# Nanobody design against a Latilactobacillus head-tail connector protein

The target was a head-tail connector protein from Latilactobacillus, possibly a single domain of it. The site was largely helical, with a hydrophobic patch formed by the target's isoleucine, phenylalanine and methionine side chains and bordered by charged residues. The binder was a 122-residue nanobody (VHH).

Target sequence: MADERIAEILETVKMNLRIDWKDDDGLIKHKIKRSFKYFETITGATLDFDDDSAELELLLERVRYDWNNALDDFEVNFKREIFALIMTKAVEAEPNGED

Starting nanobody: QVQLVESGGGLVQPGGSLRLSCAASGFTESPDIMGWYRQAPGKQRELVARFSSDGLTGYADSVKGRFTISGDNAKNTVYLQMNSLKPEDTAVYYCNAQWIILGRNPAVYSYWGQGTQVTVSS

Structure prediction before any mutation:
Amino acid sequence: MADERIAEILETVKMNLRIDWKDDDGLIKHKIKRSFKYFETITGATLDFDDDSAELELLLERVRYDWNNALDDFEVNFKREIFALIMTKAVEAEPNGED
Amino acid sequence: QVQLVESGGGLVQPGGSLRLSCAASGFTESPDIMGWYRQAPGKQRELVARFSSDGLTGYADSVKGRFTISGDNAKNTVYLQMNSLKPEDTAVYYCNAQWIILGRNPAVYSYWGQGTQVTVSS
Repeated sequence: MADERIAEILETVKMNLRIDWKDDDGLIKHKIKRSFKYFETITGATLDFDDDSAELELLLERVRYDWNNALDDFEVNFKREIFALIMTKAVEAEPNGED
Repeated sequence: QVQLVESGGGLVQPGGSLRLSCAASGFTESPDIMGWYRQAPGKQRELVARFSSDGLTGYADSVKGRFTISGDNAKNTVYLQMNSLKPEDTAVYYCNAQWIILGRNPAVYSYWGQGTQVTVSS
């Protein structure tokens, strides 16, 4: 994930959470990076998190749950969406020789 | 220990049909995803179809409309019905089973069968 994209996602997260201070930027970036790794781990794919993508929408929700100390509830509430992403990304991307 | 046993491969003419089966055993929890991959000579292994325990399916574009994946969760078995077979479908077909661990420290455990040959030739 390029640093410029992380900065864009950070600003989107802050707008969604109505955060207008900078003191937590490092913490929020850490949560973004953890969620990025989470989705790449469970899909087995390199994800771009493009605007309007399902993976970006799920990442933003996971960061919101993390910020609100509710991360344990994320999978319960989004299990179907998570599995839909898993099933879709493996089919859309050609395998990169991962054996 | 996890074991995956494929069956149903063979030689078939173009336009024909085959049904592959994969039975999974050797675990206490059923797989979250089972699926079929294939590898033709000189090519990398590619996804063909996947089936989740919740009934979601996914297909490679090259097989959509011709192949159907289904599952029998009571037997931990997944099937691939292959219709309208083409020479391009010739490959070794591998069964795959995955256990997906969600939560704060996610992981995927993946196991493969030994493969079954499908040959589509005049």

All structures and binding outcomes were computed, not measured. Residues are numbered sequentially along each chain, without an antibody numbering scheme.

At the start, the nanobody's CDR1 and CDR2 lay against target Phe83 and Met87, while CDR3 covered target Tyr38, Thr41 and Ile42. Each round modified the best design so far, the incumbent, and was compared with it.

## Around target Phe83 and Met87

Round 1 made D54Y/Y59N in CDR2, where Asp54 had grazed target Lys79 and Tyr59 had grazed target Val91. The pair was predicted to be tolerated, and the incumbent stayed. Tyr54 lay against target Lys79 and Phe83, while Asn59 remained peripheral. The added aromatic contact brought no evident net benefit.

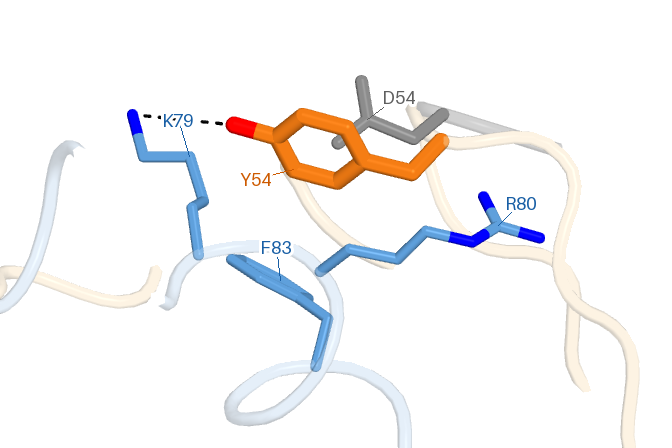
D54Y near target Lys79, Arg80 and Phe83, with the old side chain gray, the new one orange and target residues blue. Dashes in these pictures mark polar contacts in a single prediction; a bond that most other predictions lack is treated as absent in the text.

Round 2 tried R50E/F51Y in CDR2. Arg50 had rested on target Met87 and Ala90, and Phe51 had only brushed Met87. Predicted binding was essentially unchanged, so neither substitution was kept. Glu50 retained the Met87 contact and Tyr51 stayed marginal, suggesting that a positive charge at 50 was dispensable in this design.

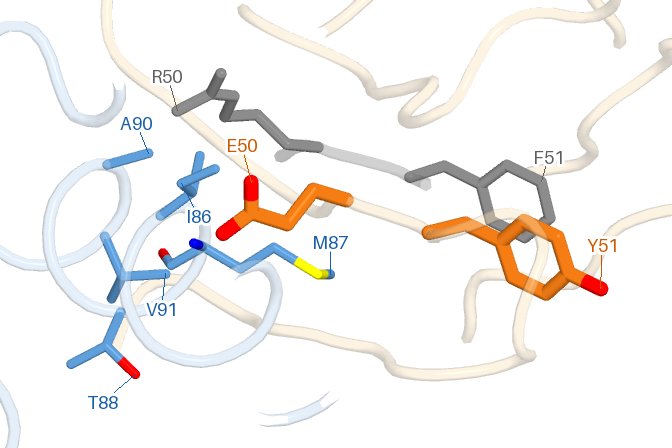
R50E/F51Y with target Ile86, Met87, Thr88, Ala90 and Val91.

In round 3, D32S/Q98E altered CDR1 Asp32, which leaned on target Phe83, and CDR3 Gln98, which had no stable partner. This too was predicted to be tolerated but was not adopted. Ser32 still met Phe83 and Glu98 remained unengaged. A small polar residue at 32 apparently sufficed without a charge.

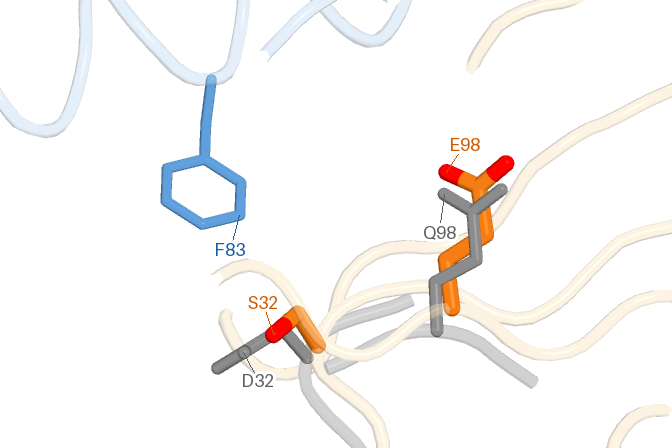
D32S/Q98E with target Phe83.

Round 4 replaced the same aspartate beside target Phe83 through D32F alone. The substitution was predicted to weaken binding and was dropped. Phe32 only skimmed Phe83, and the binder's Ile100 lost that ring, although its Asp54 gained it. The bulky side chain probably disturbed the fit around the ring.

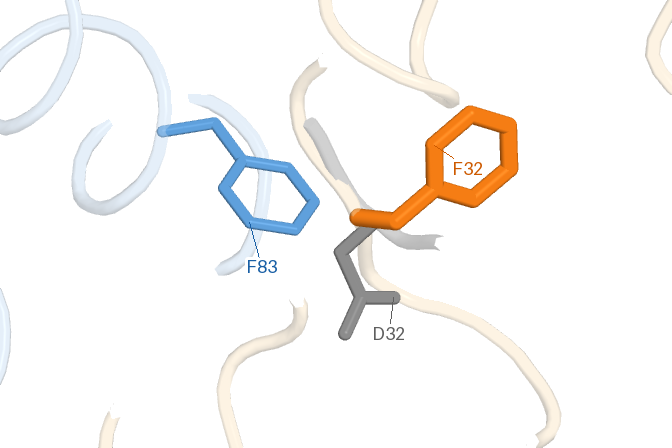
D32F beside target Phe83.

Round 5 introduced L56Q/S110T. CDR2 Leu56 had contacted target Phe83, Ala84 and Met87, whereas CDR3 Ser110 had no consistent contact. The pair was predicted to be advantageous and became the incumbent. Gln56 kept Ala84 and hydrogen-bonded to the backbone of target Arg80, and Thr110 brushed target Val91. The binder's Ile33 gained target Ile86, and framework Tyr37 engaged Val91. An amide at the patch's edge may have anchored CDR2 more precisely than leucine, though neither substitution was tested alone.

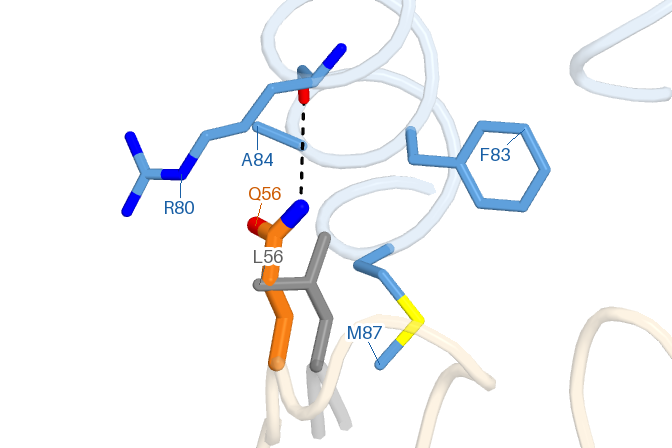
L56Q with target Arg80, Phe83, Ala84 and Met87.

Round 6 applied S52A/Q56G to CDR2, where Ser52 sat against target Met87 and Gln56 held the target's Arg80 backbone and Ala84. Binding was predicted to weaken, and both were discarded. Ala52 preserved the Met87 contact, but Gly56 merely grazed that methionine. Losing the glutamine's hydrogen bond was a plausible cause, though the alanine could have contributed.

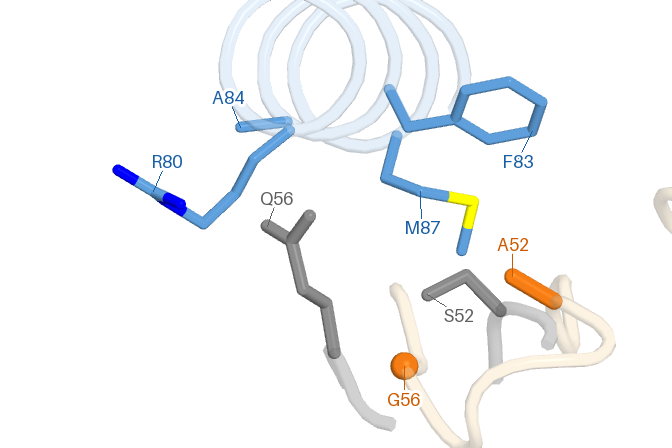
S52A/Q56G with target Arg80, Phe83, Ala84 and Met87.

Round 7 changed only the serine against target Met87, with S52D. It was predicted to be damaging and was rejected. Asp52 made just glancing contact with target Phe83 and Met87, and the binder's Gln56 and Tyr37 lost their hydrogen bonds to the target backbone. A carboxylate, costly to strip of water, probably suited this nonpolar surface poorly.

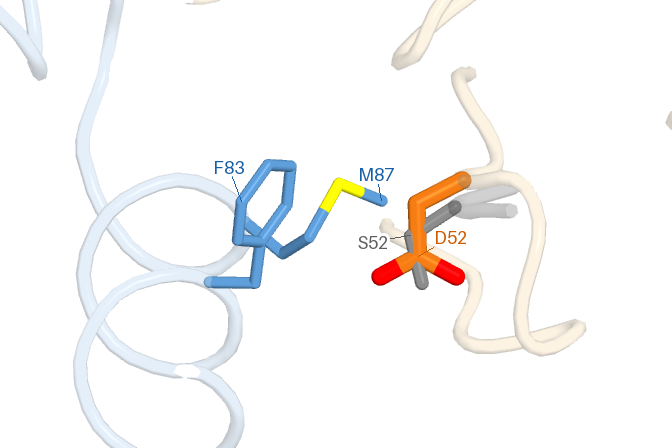
S52D near target Phe83 and Met87.

Round 8 combined D32Q/S52G, at the residues touching target Phe83 and Met87 respectively. The prediction was for much weaker binding, leaving the incumbent in place. Gln32 still reached Phe83, but Gly52 hardly met either residue, and the binder's Gln56 lost its hydrogen bond. Extra length at 32, a gap at 52, or both may have loosened the fit.

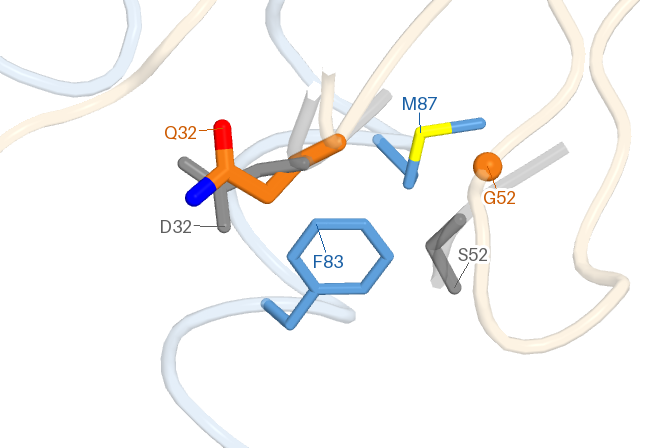
D32Q/S52G with target Phe83 and Met87.

## CDR3 and the rim of the patch

Round 9 made R104G in CDR3. Arg104 had formed a salt bridge with target Asp72 while lying near the like-charged target Arg34. The substitution was predicted to be damaging and was not retained. Gly104 had no lasting contact. Losing the bridge, or making the loop more flexible, probably outweighed any relief from repulsion.

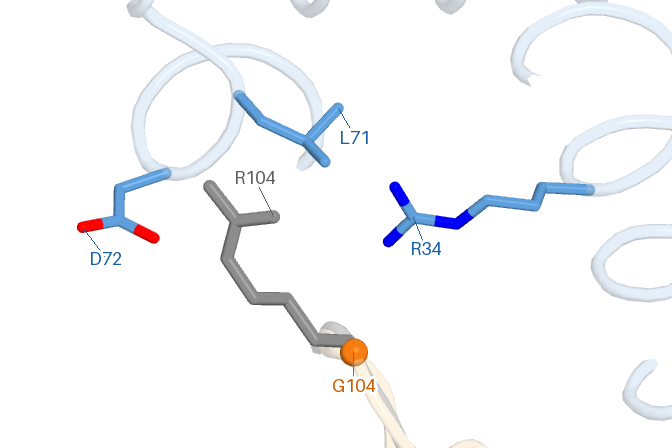
R104G with target Arg34, Leu71 and Asp72.

In round 10, D32F/T110S changed the aspartate on target Phe83 and the threonine brushing target Val91. The pair was predicted to weaken binding and was set aside. Neither new residue held a contact, and the binder's Tyr37 lost its hold on Val91. Since D32F had already fared poorly alone, the round said little about Thr110.

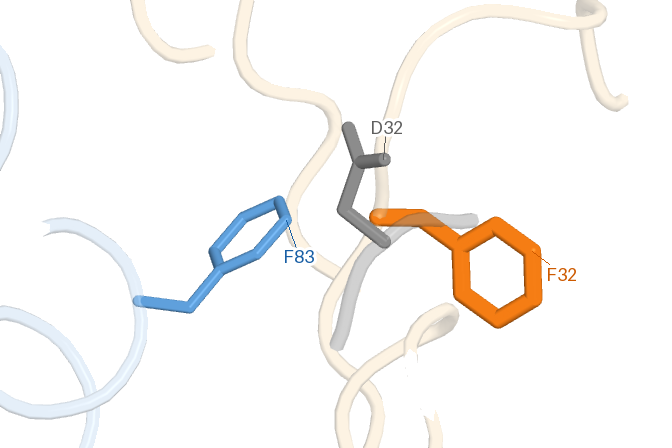
D32F near target Phe83.

Round 11 tested P106E, at a CDR3 proline that lay across target Tyr38, Thr41 and Ile42. It was predicted to strengthen binding and was carried forward. Glu106 kept those contacts and added a salt bridge to target Arg34. The binder's Leu102 and Arg104 also gained backbone hydrogen bonds to target Tyr38 and Arg34 respectively. Glutamate's methylenes probably stood in for the proline ring while its carboxylate reached the positive rim.

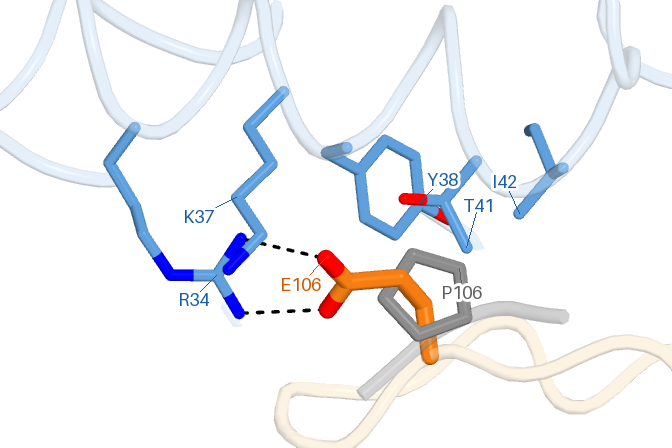
P106E with target Arg34, Lys37, Tyr38, Thr41 and Ile42.

## CDR1, CDR2 and the neighboring CDR3 contacts

Round 12 made D54I/Q56W. By then Asp54 formed a salt bridge with target Arg80, while Gln56 hydrogen-bonded to that residue's backbone and lay against it and Ala84. The pair was predicted to be damaging, so the incumbent stood. Ile54 met target Phe83 and Trp56 met Ala84, but the polar links to Arg80 were gone. Hydrophobic bulk seemed a poor replacement for them.

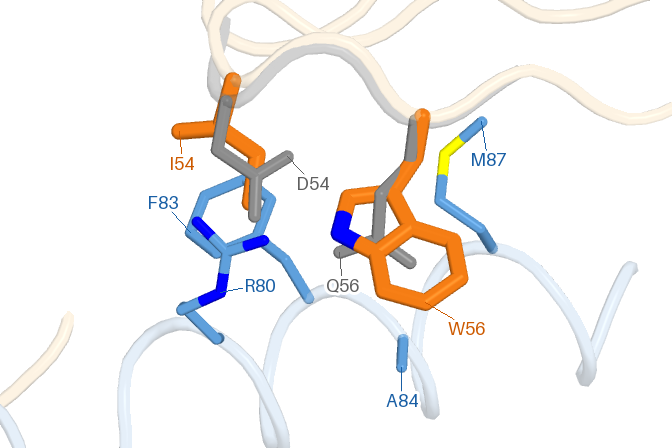
D54I/Q56W with target Arg80, Phe83, Ala84 and Met87.

Round 13 paired R50L/E106D. Arg50 had rested on target Met87, and Glu106 had bridged to target Arg34 across Tyr38, Thr41 and Ile42. Binding was predicted to weaken sharply, and the variant was abandoned. The pose shifted, with Leu50 against target Phe83 and Met87, and Asp106 only skimming Tyr38 and Thr41. Aspartate may have been too short to reach Arg34, but the leucine could also have driven the shift.

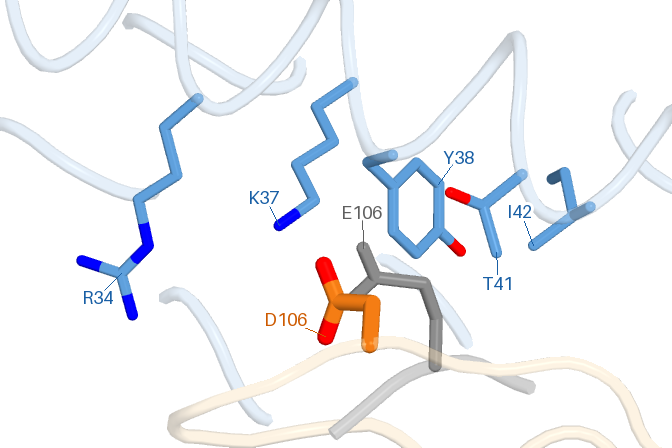
E106D with target Arg34, Lys37, Tyr38, Thr41 and Ile42.

Round 14 returned to the aspartate on target Phe83 with D32I. This was predicted to be severely damaging and was not kept. Ile32 still contacted Phe83, but the binder's Ile33 no longer did, and its Leu102 lost the hydrogen bond to target Tyr38. A branched hydrophobe may have distorted CDR1, although the contacts did not explain so large an effect.

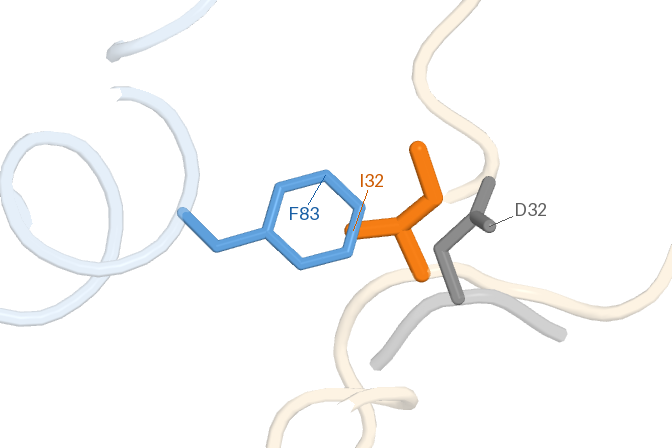
D32I beside target Phe83.

Round 15 made S52G/I101V, where Ser52 had sat against target Met87 and CDR3 Ile101 had grazed target Ile42. The pair was predicted to weaken binding greatly and was rejected. Val101 stayed marginal, and Gly52 scarcely reached target Phe83 or Met87. The binder's Arg50 lost Met87, and its Asp54 lost the bridge to target Arg80. Together with round 8, this cast suspicion on Gly52, though it was never isolated.

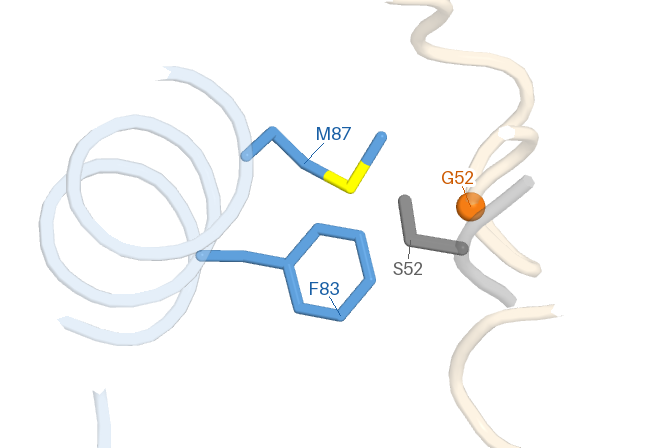
S52G near target Phe83 and Met87.

Round 16 introduced G58V/Q98K. CDR2 Gly58 had only brushed target Met87, and Gln98 still lacked a partner. The pair was predicted to be advantageous and replaced the incumbent. Val58 settled against Met87, Lys98 formed a salt bridge with target Glu92, and the binder's Tyr37 hydrogen-bonded to that glutamate. Fuller coverage of the methionine and the new charge pair were both plausible contributors.

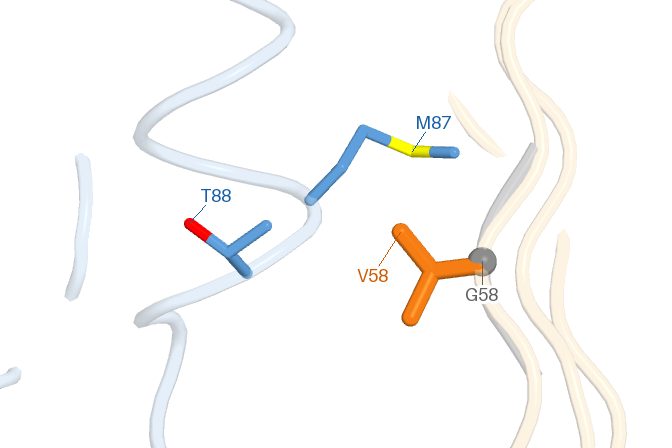
G58V with target Met87 and Thr88, with the old binder superimposed on the new pose.

## The resulting complex

The round 16 design was the best overall, carrying L56Q/G58V/Q98K/P106E/S110T. It was predicted to bind far better than the start, and its interface was modelled with confidence.

Final nanobody: QVQLVESGGGLVQPGGSLRLSCAASGFTESPDIMGWYRQAPGKQRELVARFSSDGQTVYADSVKGRFTISGDNAKNTVYLQMNSLKPEDTAVYYCNAKWIILGRNEAVYTYWGQGTQVTVSS

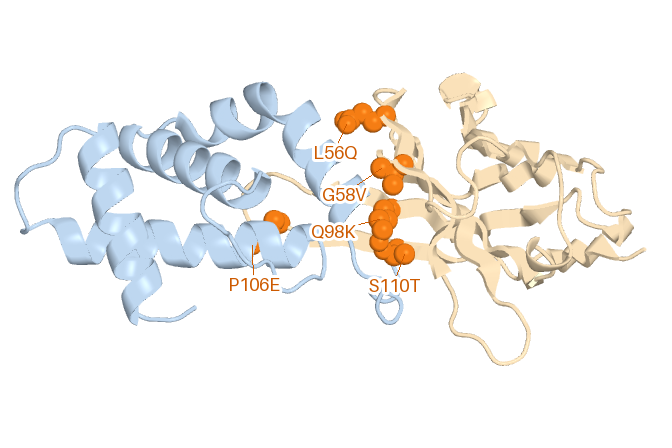
The whole final complex, with the target pale blue, the binder pale orange and side chains that differ from the start as orange spheres.

## What the target wants from a binder

The predictions favored close coverage of the target's Ile42, Phe83, Ile86 and Met87, supplied by the binder's hydrophobic Ile33, Val58, Ile100 and Val108. Beside these, they favored small polar side chains: aspartate or serine at 32, and serine at 52.

At the rim, the favored design matched the target's polar groups. Binder Glu106 paired with target Arg34, and binder Asp54 and Gln56 held target Arg80. The target's Glu92 was met by binder Lys98, Arg50, Tyr37 and Asn96. Arginine was also preferred to glycine at 104, although its salt bridge was absent from the final model.

The clearest things to avoid were large hydrophobes at 32, aspartate at 52 and glycine at 104. Evidence from paired substitutions also argued against glycine at 52, giving up the polar contacts at 54 and 56, and shortening Glu106.